Antibody Fv design against an Lrp/AsnC family transcriptional regulator

The target is an Lrp/AsnC family transcriptional regulator from the TACK group, possibly a single domain of it: MNSAYVLLTTNLGTEEEVMEELRSIPDVKEIFAVYGSYDIIAIINSETTQQIKELILTRLRRINNVKSTLTMHVVDKVSAAN

Starting Fv, with each chain numbered sequentially: VH: QVQLQQSDAELVKPGASVKISCKASGYDLIGTTIHWVKQKPEQGLEWIGYIFPLTSEKKYNEKFKGKATLTADKSSSTAYMQLNSLTSEDSAVYFCKMSAPHYWGQGTTLTVSS VL: DIVMTQSQKFMSTSLGNRVSVTCKASQNIGRFLAWFQQKPGQSPKTLIYSARRRASGVPDRFTGSGSGTDFTLTINNVQSEDLAEYFCQQSKYQIPTFGGGTKLEIK

A model of the two together, with the target as the first chain:
Amino acid sequence: MNSAYVLLTTNLGTEEEVMEELRSIPDVKEIFAVYGSYDIIAIINSETTQQIKELILTRLRRINNVKSTLTMHVVDKVSAAN
Amino acid sequence: QVQLQQSDAELVKPGASVKISCKASGYDLIGTTIHWVKQKPEQGLEWIGYIFPLTSEKKYNEKFKGKATLTADKSSSTAYMQLNSLTSEDSAVYFCKMSAPHYWGQGTTLTVSS
Amino acid sequence: DIVMTQSQKFMSTSLGNRVSVTCKASQNIGRFLAWFQQKPGQSPKTLIYSARRRASGVPDRFTGSGSGTDFTLTINNVQSEDLAEYFCQQSKYQIPTFGGGTKLEIK
């Protein structure tokens, strides 16, 4: 299982609409509305990194009201000690 | 114009299998999540499962695991649902449905009769 | 897992009236509730998503409200073409569930 964090900017006032469309995509596991330079963070899990790249290029970037995306592919994950 | 065209009604015998198709036109099915829904007369709707052809992600309602198998053919922009080991309880209208945009197929009536 | 209850199976009204269809979720589902319309002999049509957002092409006399567990579809100025069955559906979880439906009759 491969993961990526996708940071999205949206047209003013359209965050909810974009988040709803992201929710329709099963590989999108978590969606956060955030403050800062970006408006939304989406966490994507897929079988391969190539699937993640294809999903971003052919689906996420074509969502109405998405202005830009920045993708950070996860190299390694380390859980905090309980 | 987006349209989901489902295969024709089926009359089959108990124990058989059937494969229902759902073909998209006017839109790319590959990048959409295709849901399957069962409706019996005078009953509500039951969700069977989804397939997302782009990444081959699938999920089934536990009630339909082993009964339904969801596949898709990217080259023909067609999704399929196979129903196995048919009984009279499987007699229903079956719909395919896109998530975003919101479109429903016309339905496929399945009659399982001896 | 999440039960959606539409306690009124049948409702009757007259042209021009306001009618409200209710739906209750067994757990808090936030705003993740859709309403569908199914006319006799037809496939369902999405009216409302995210509890209150109208789908494309849906007249503004259809409104959705509520959050959490209690949701309402309101039809203002009921028209003859509104003769249908209305279903709610939760989409908070990846396994959606539907209400049992409410049939609207127009006198």

All structures and binding effects described here are computed predictions rather than measurements.

1. Predicted binding after heavy G31Y: sharply reduced. The glycine, in CDR-H1, hydrogen-bonds through its backbone to target R59. With tyrosine there, the Fv has no reliable modelled placement on the target. The ring may be too bulky for a backbone that comes this close. The starting design remains the running best.

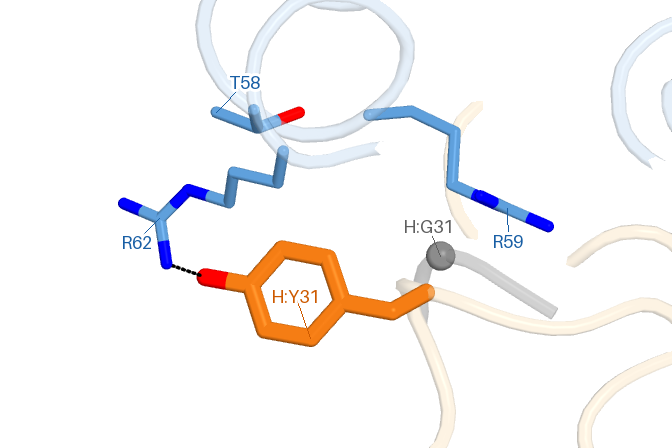
Heavy G31Y near target T58, R59 and R62, with the old side chain gray, the new one orange and target residues blue. These views use one predicted model apiece and draw its polar contacts as dashes; the description keeps to bonds found in a majority of the models.

2. Swap in heavy P101K and the Fv ends up a much weaker predicted binder. This CDR-H3 proline has no lasting contact with the target, yet the lysine variant cannot be placed with confidence. The contacts do not explain the loss, and the change is dropped.

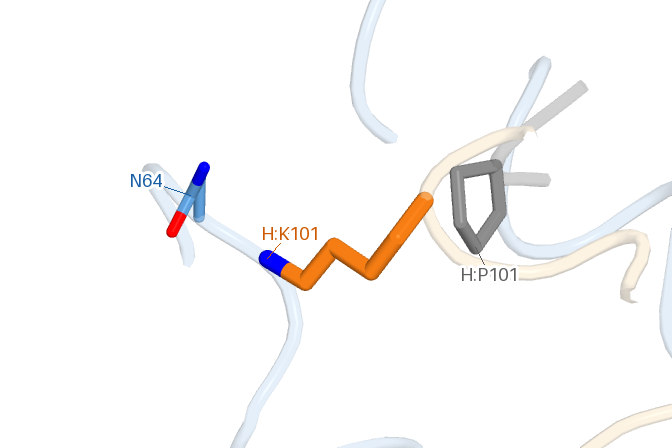
Heavy P101K with target N64.

3. Heavy T32Y vs. the running best: stronger, as modelled. The CDR-H1 threonine makes no consistent contact, whereas tyrosine rests against target R59. Aromatic rings pair well with arginine's flat, charged end and its aliphatic stem, which probably accounts for the gain. This candidate becomes the running best.

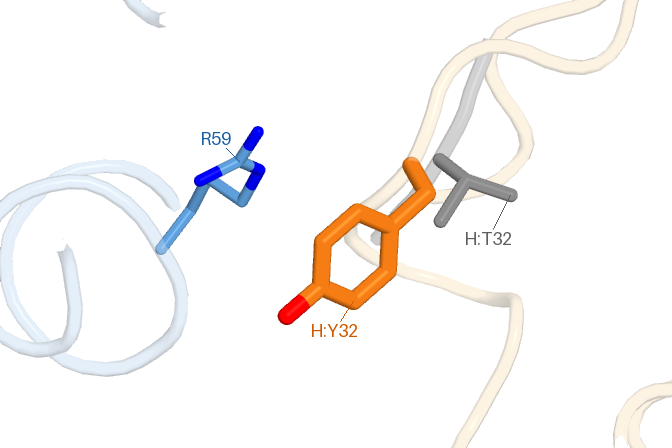
Heavy T32Y with target R59.

4. Heavy T55S is predicted to destabilize the complex. In CDR-H2, threonine hydrogen-bonds to target D27 and lies against both D27 and Q51. Serine keeps the bond but, lacking the methyl group, loses the packing. Heavy L54 picks up target Q51 and the light K92 backbone bonds to target R23, apparently without making up the difference. Threonine stays.

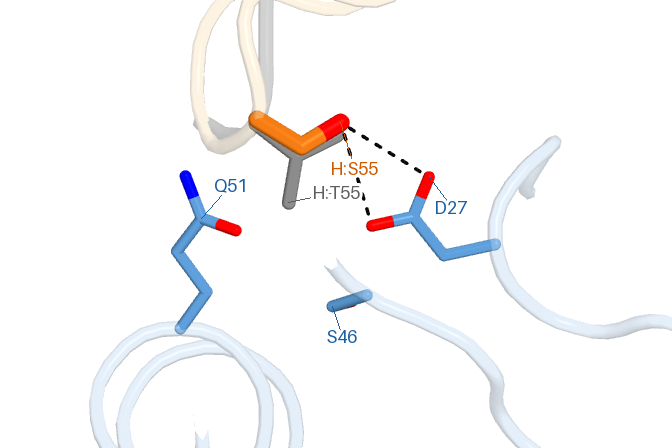
Heavy T55S with target D27, S46 and Q51.

5. The modelled interface after light F32S is less stable. The CDR-L1 phenylalanine leans on target R23, a helix residue that serine only grazes. The likely cost is the loss of a broad surface against the arginine, and the change is not kept.

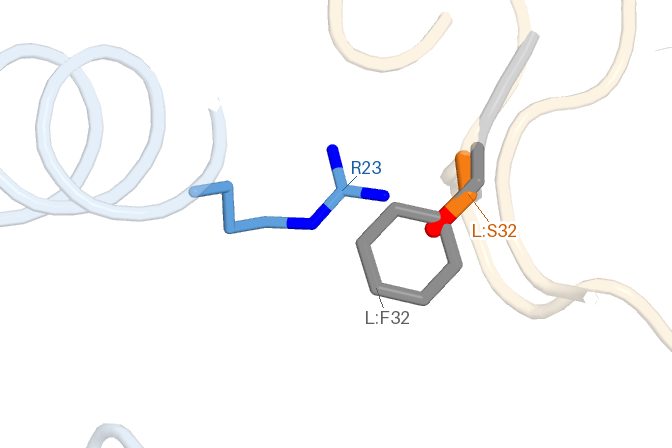
Light F32S with target R23.

6. With mutant heavy T33R, predicted binding is greatly diminished. This CDR-H1 threonine hydrogen-bonds to the backbone of target S24, and the arginine variant finds no dependable binding position. A long, charged side chain probably cannot fit where a short hydroxyl-bearing one meets the target's main chain. The running best stands.

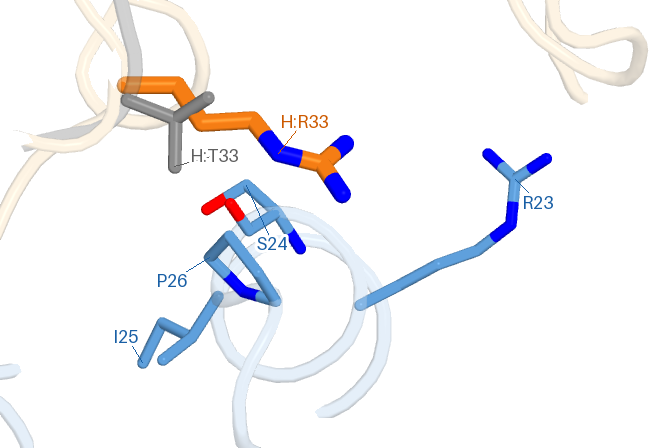
Heavy T33R with target R23, S24, I25 and P26.

7. Computed binding after heavy F52H: sharply reduced. The CDR-H2 phenylalanine bridges the target's I25, P26 and D27 loop and L55 on a nearby helix. With histidine, the arrangement of the complex becomes uncertain. A smaller, more polar ring seems a poor match for this largely hydrophobic patch, so phenylalanine is retained.

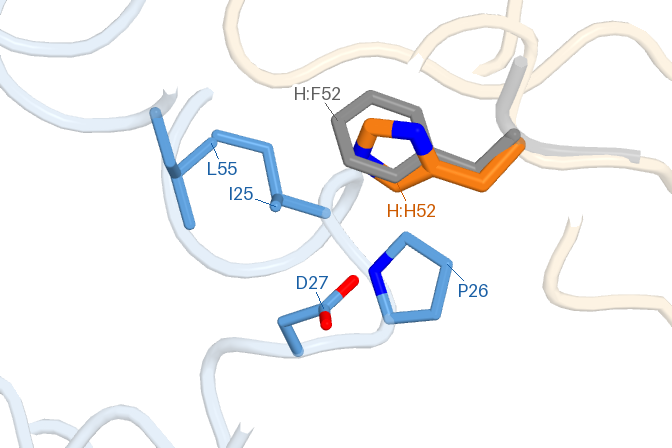
Heavy F52H laid onto the earlier design's pose, with target I25, P26, D27 and L55.

8. Swap in light F32W and the Fv is expected to bind much like the running best. Tryptophan lies against target R23 as phenylalanine does. Taken with the serine result, this suggests that an aromatic face matters here while extra ring area adds little. The change is not carried forward.

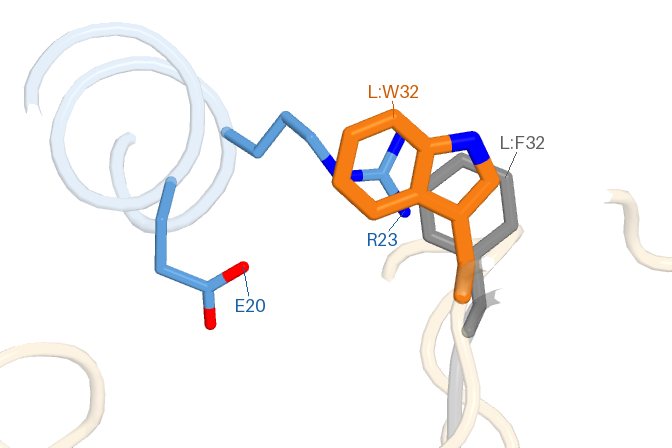
Light F32W with target E20 and R23.

9. Heavy E57D vs. the running best: weaker in the prediction. The CDR-H2 glutamate touches target P26 but sits near the like charge of target D27. Aspartate keeps the P26 contact and no longer comes so close to D27. However, heavy F52 and T55 both lose their packing against D27, which may outweigh any relief from repulsion. Glutamate stays.

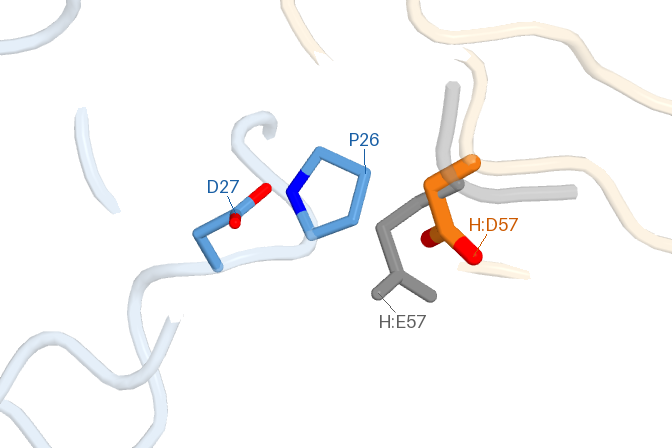
Heavy E57D with target P26 and D27.

10. Heavy P101K, now alongside heavy Y32, is predicted to stabilize the complex. Neither proline nor lysine holds a steady target contact. Elsewhere, heavy T33 gains contact with target P26, and the heavy A100 backbone loses a hydrogen bond to target R59. The effect may be indirect, through the shape of CDR-H3. This change fares very badly in candidate 2, which lacks only T32Y, so its benefit appears to depend on that tyrosine, though the contacts do not show why. This is the new running best.

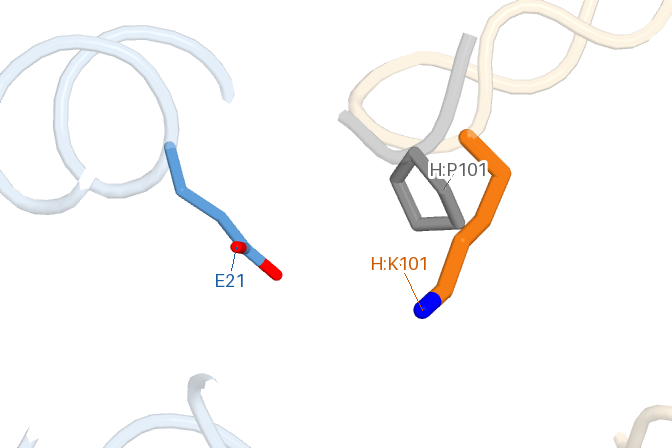
Heavy P101K with target E21.

11. The modelled interface after heavy G31S is about as stable as before. Serine preserves the backbone hydrogen bond to target R59 and adds some packing against it, to no clear advantage. The position seems to have room for a small side chain, though not for tyrosine. Glycine is kept.

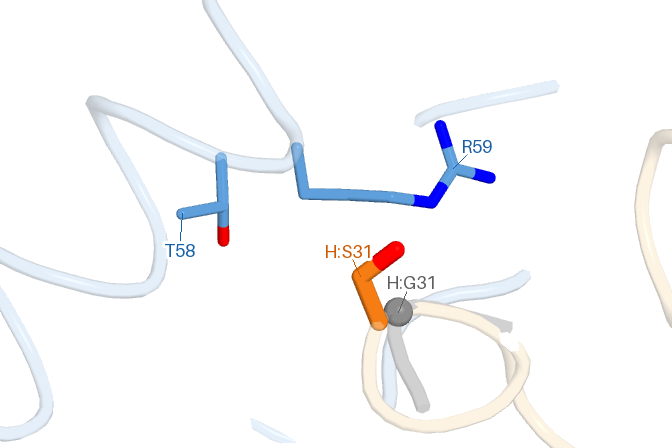
Heavy G31S with target T58 and R59.

12. With mutant heavy S99A, predicted binding is essentially preserved. Either residue at this CDR-H3 position only brushes target S24, so the hydroxyl probably contributes little. Hydrogen bonds appear from the heavy T55 backbone to target Q51 and from light S91 to target R23, without shifting the outcome. The running best is unchanged.

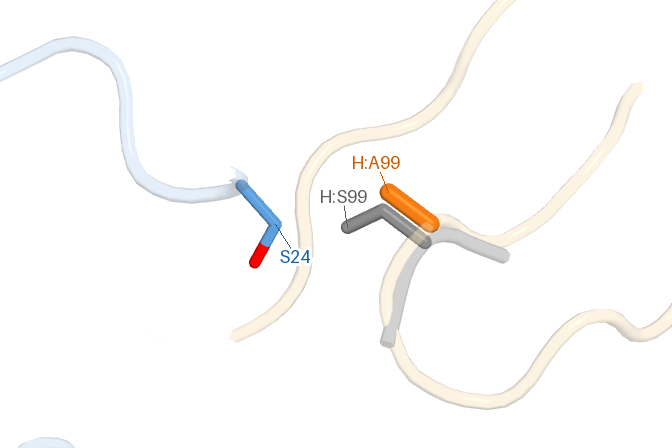
Heavy S99A with target S24.

13. Predicted binding after heavy L54F: greatly reduced. The CDR-H2 leucine sits against E54 and L55 on a target helix, and phenylalanine reaches target Q51 as well. But heavy F52 loses target D27 and L55, and heavy T33 loses its bond to the target S24 backbone. The larger ring seems to gain its contact by prying neighbors away. Leucine stays.

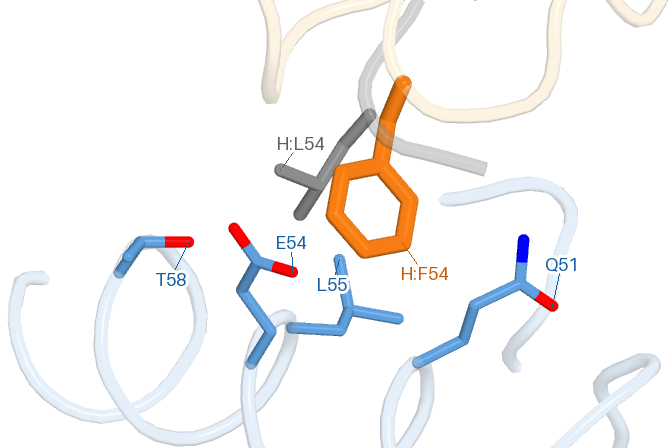
Heavy L54F with target Q51, E54, L55 and T58.

14. Swap in heavy T55S, this time with heavy K101 present, and the Fv ends up a weaker predicted binder. As in candidate 4, the hydrogen bond to target D27 survives while the packing against D27 and Q51 disappears. The repeat supports a role for threonine's methyl group, and serine is again set aside.

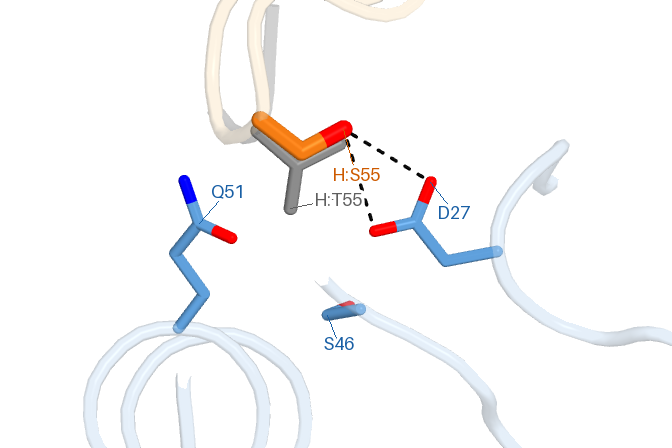
Heavy T55S with target D27, S46 and Q51.

15. Heavy F52L vs. the running best: far weaker, as computed. Leucine holds on to target P26 but gives up I25, D27 and L55, and a backbone hydrogen bond gained between heavy T55 and target Q51 does not rescue it. Together with the histidine result, this suggests the site needs a ring that is both broad and nonpolar. The change is dropped.

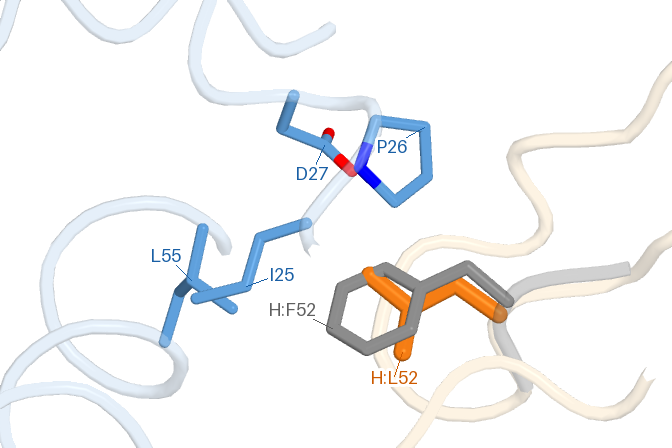
Heavy F52L with target I25, P26, D27 and L55.

16. Heavy T55E is predicted to destabilize the complex severely. Threonine's hydrogen bond to target D27 and its fit against D27 and Q51 give way to a model with no trustworthy docking position. Glutamate probably brings excess length and a negative charge to a spot where the aspartate suits a hydrogen-bond donor. Threonine is retained.

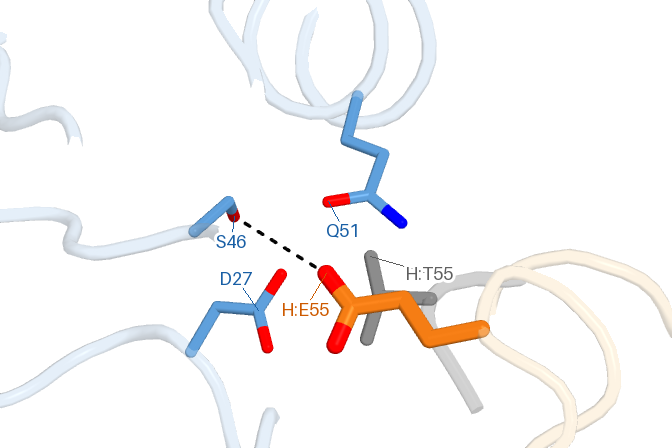
Heavy T55E with target D27, S46 and Q51.

The overall best is candidate 10, heavy T32Y + P101K. It is predicted to bind far better than the starting design, with moderate confidence in the modelled interface.

Final sequence: VH: QVQLQQSDAELVKPGASVKISCKASGYDLIGYTIHWVKQKPEQGLEWIGYIFPLTSEKKYNEKFKGKATLTADKSSSTAYMQLNSLTSEDSAVYFCKMSAKHYWGQGTTLTVSS VL: DIVMTQSQKFMSTSLGNRVSVTCKASQNIGRFLAWFQQKPGQSPKTLIYSARRRASGVPDRFTGSGSGTDFTLTINNVQSEDLAEYFCQQSKYQIPTFGGGTKLEIK

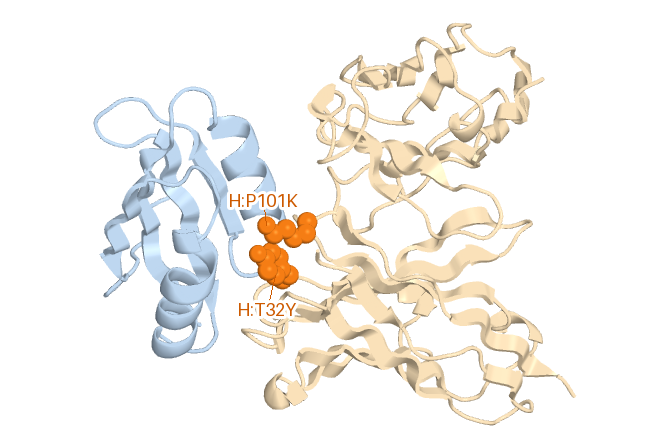
The whole final complex, with the target pale blue, the binder pale orange and the side chains that differ from the start as orange spheres.

The predictions favor a close fit around the target's I25 to D27 loop and the helix carrying Q51, E54 and L55. On the heavy chain, that means phenylalanine at 52, leucine at 54, and threonines at 33 and 55 to hydrogen-bond to the target S24 backbone and D27. Heavy Y50 and E57 also cover target P26, and glutamate is preferred to aspartate at 57 despite the nearby like charge.

They also favor aromatic rings against the target's arginines: heavy Y32 on R59, and phenylalanine or tryptophan at light 32 on R23. Heavy 31, whose backbone bonds to R59, does best small, and lysine at heavy 101 helps only with heavy Y32 present. In the final model, light R52 and R53 form salt bridges with the target's acidic E16 and E17 patch, light Y49 and S50 meet target E20, and the light S91 backbone bonds to target R23, although no candidate tests these positions.

The predictions disfavor added bulk at heavy 31 and 54, long charged side chains at heavy 33 and 55, and smaller replacements that give up packing at heavy 52, heavy 55 or light 32.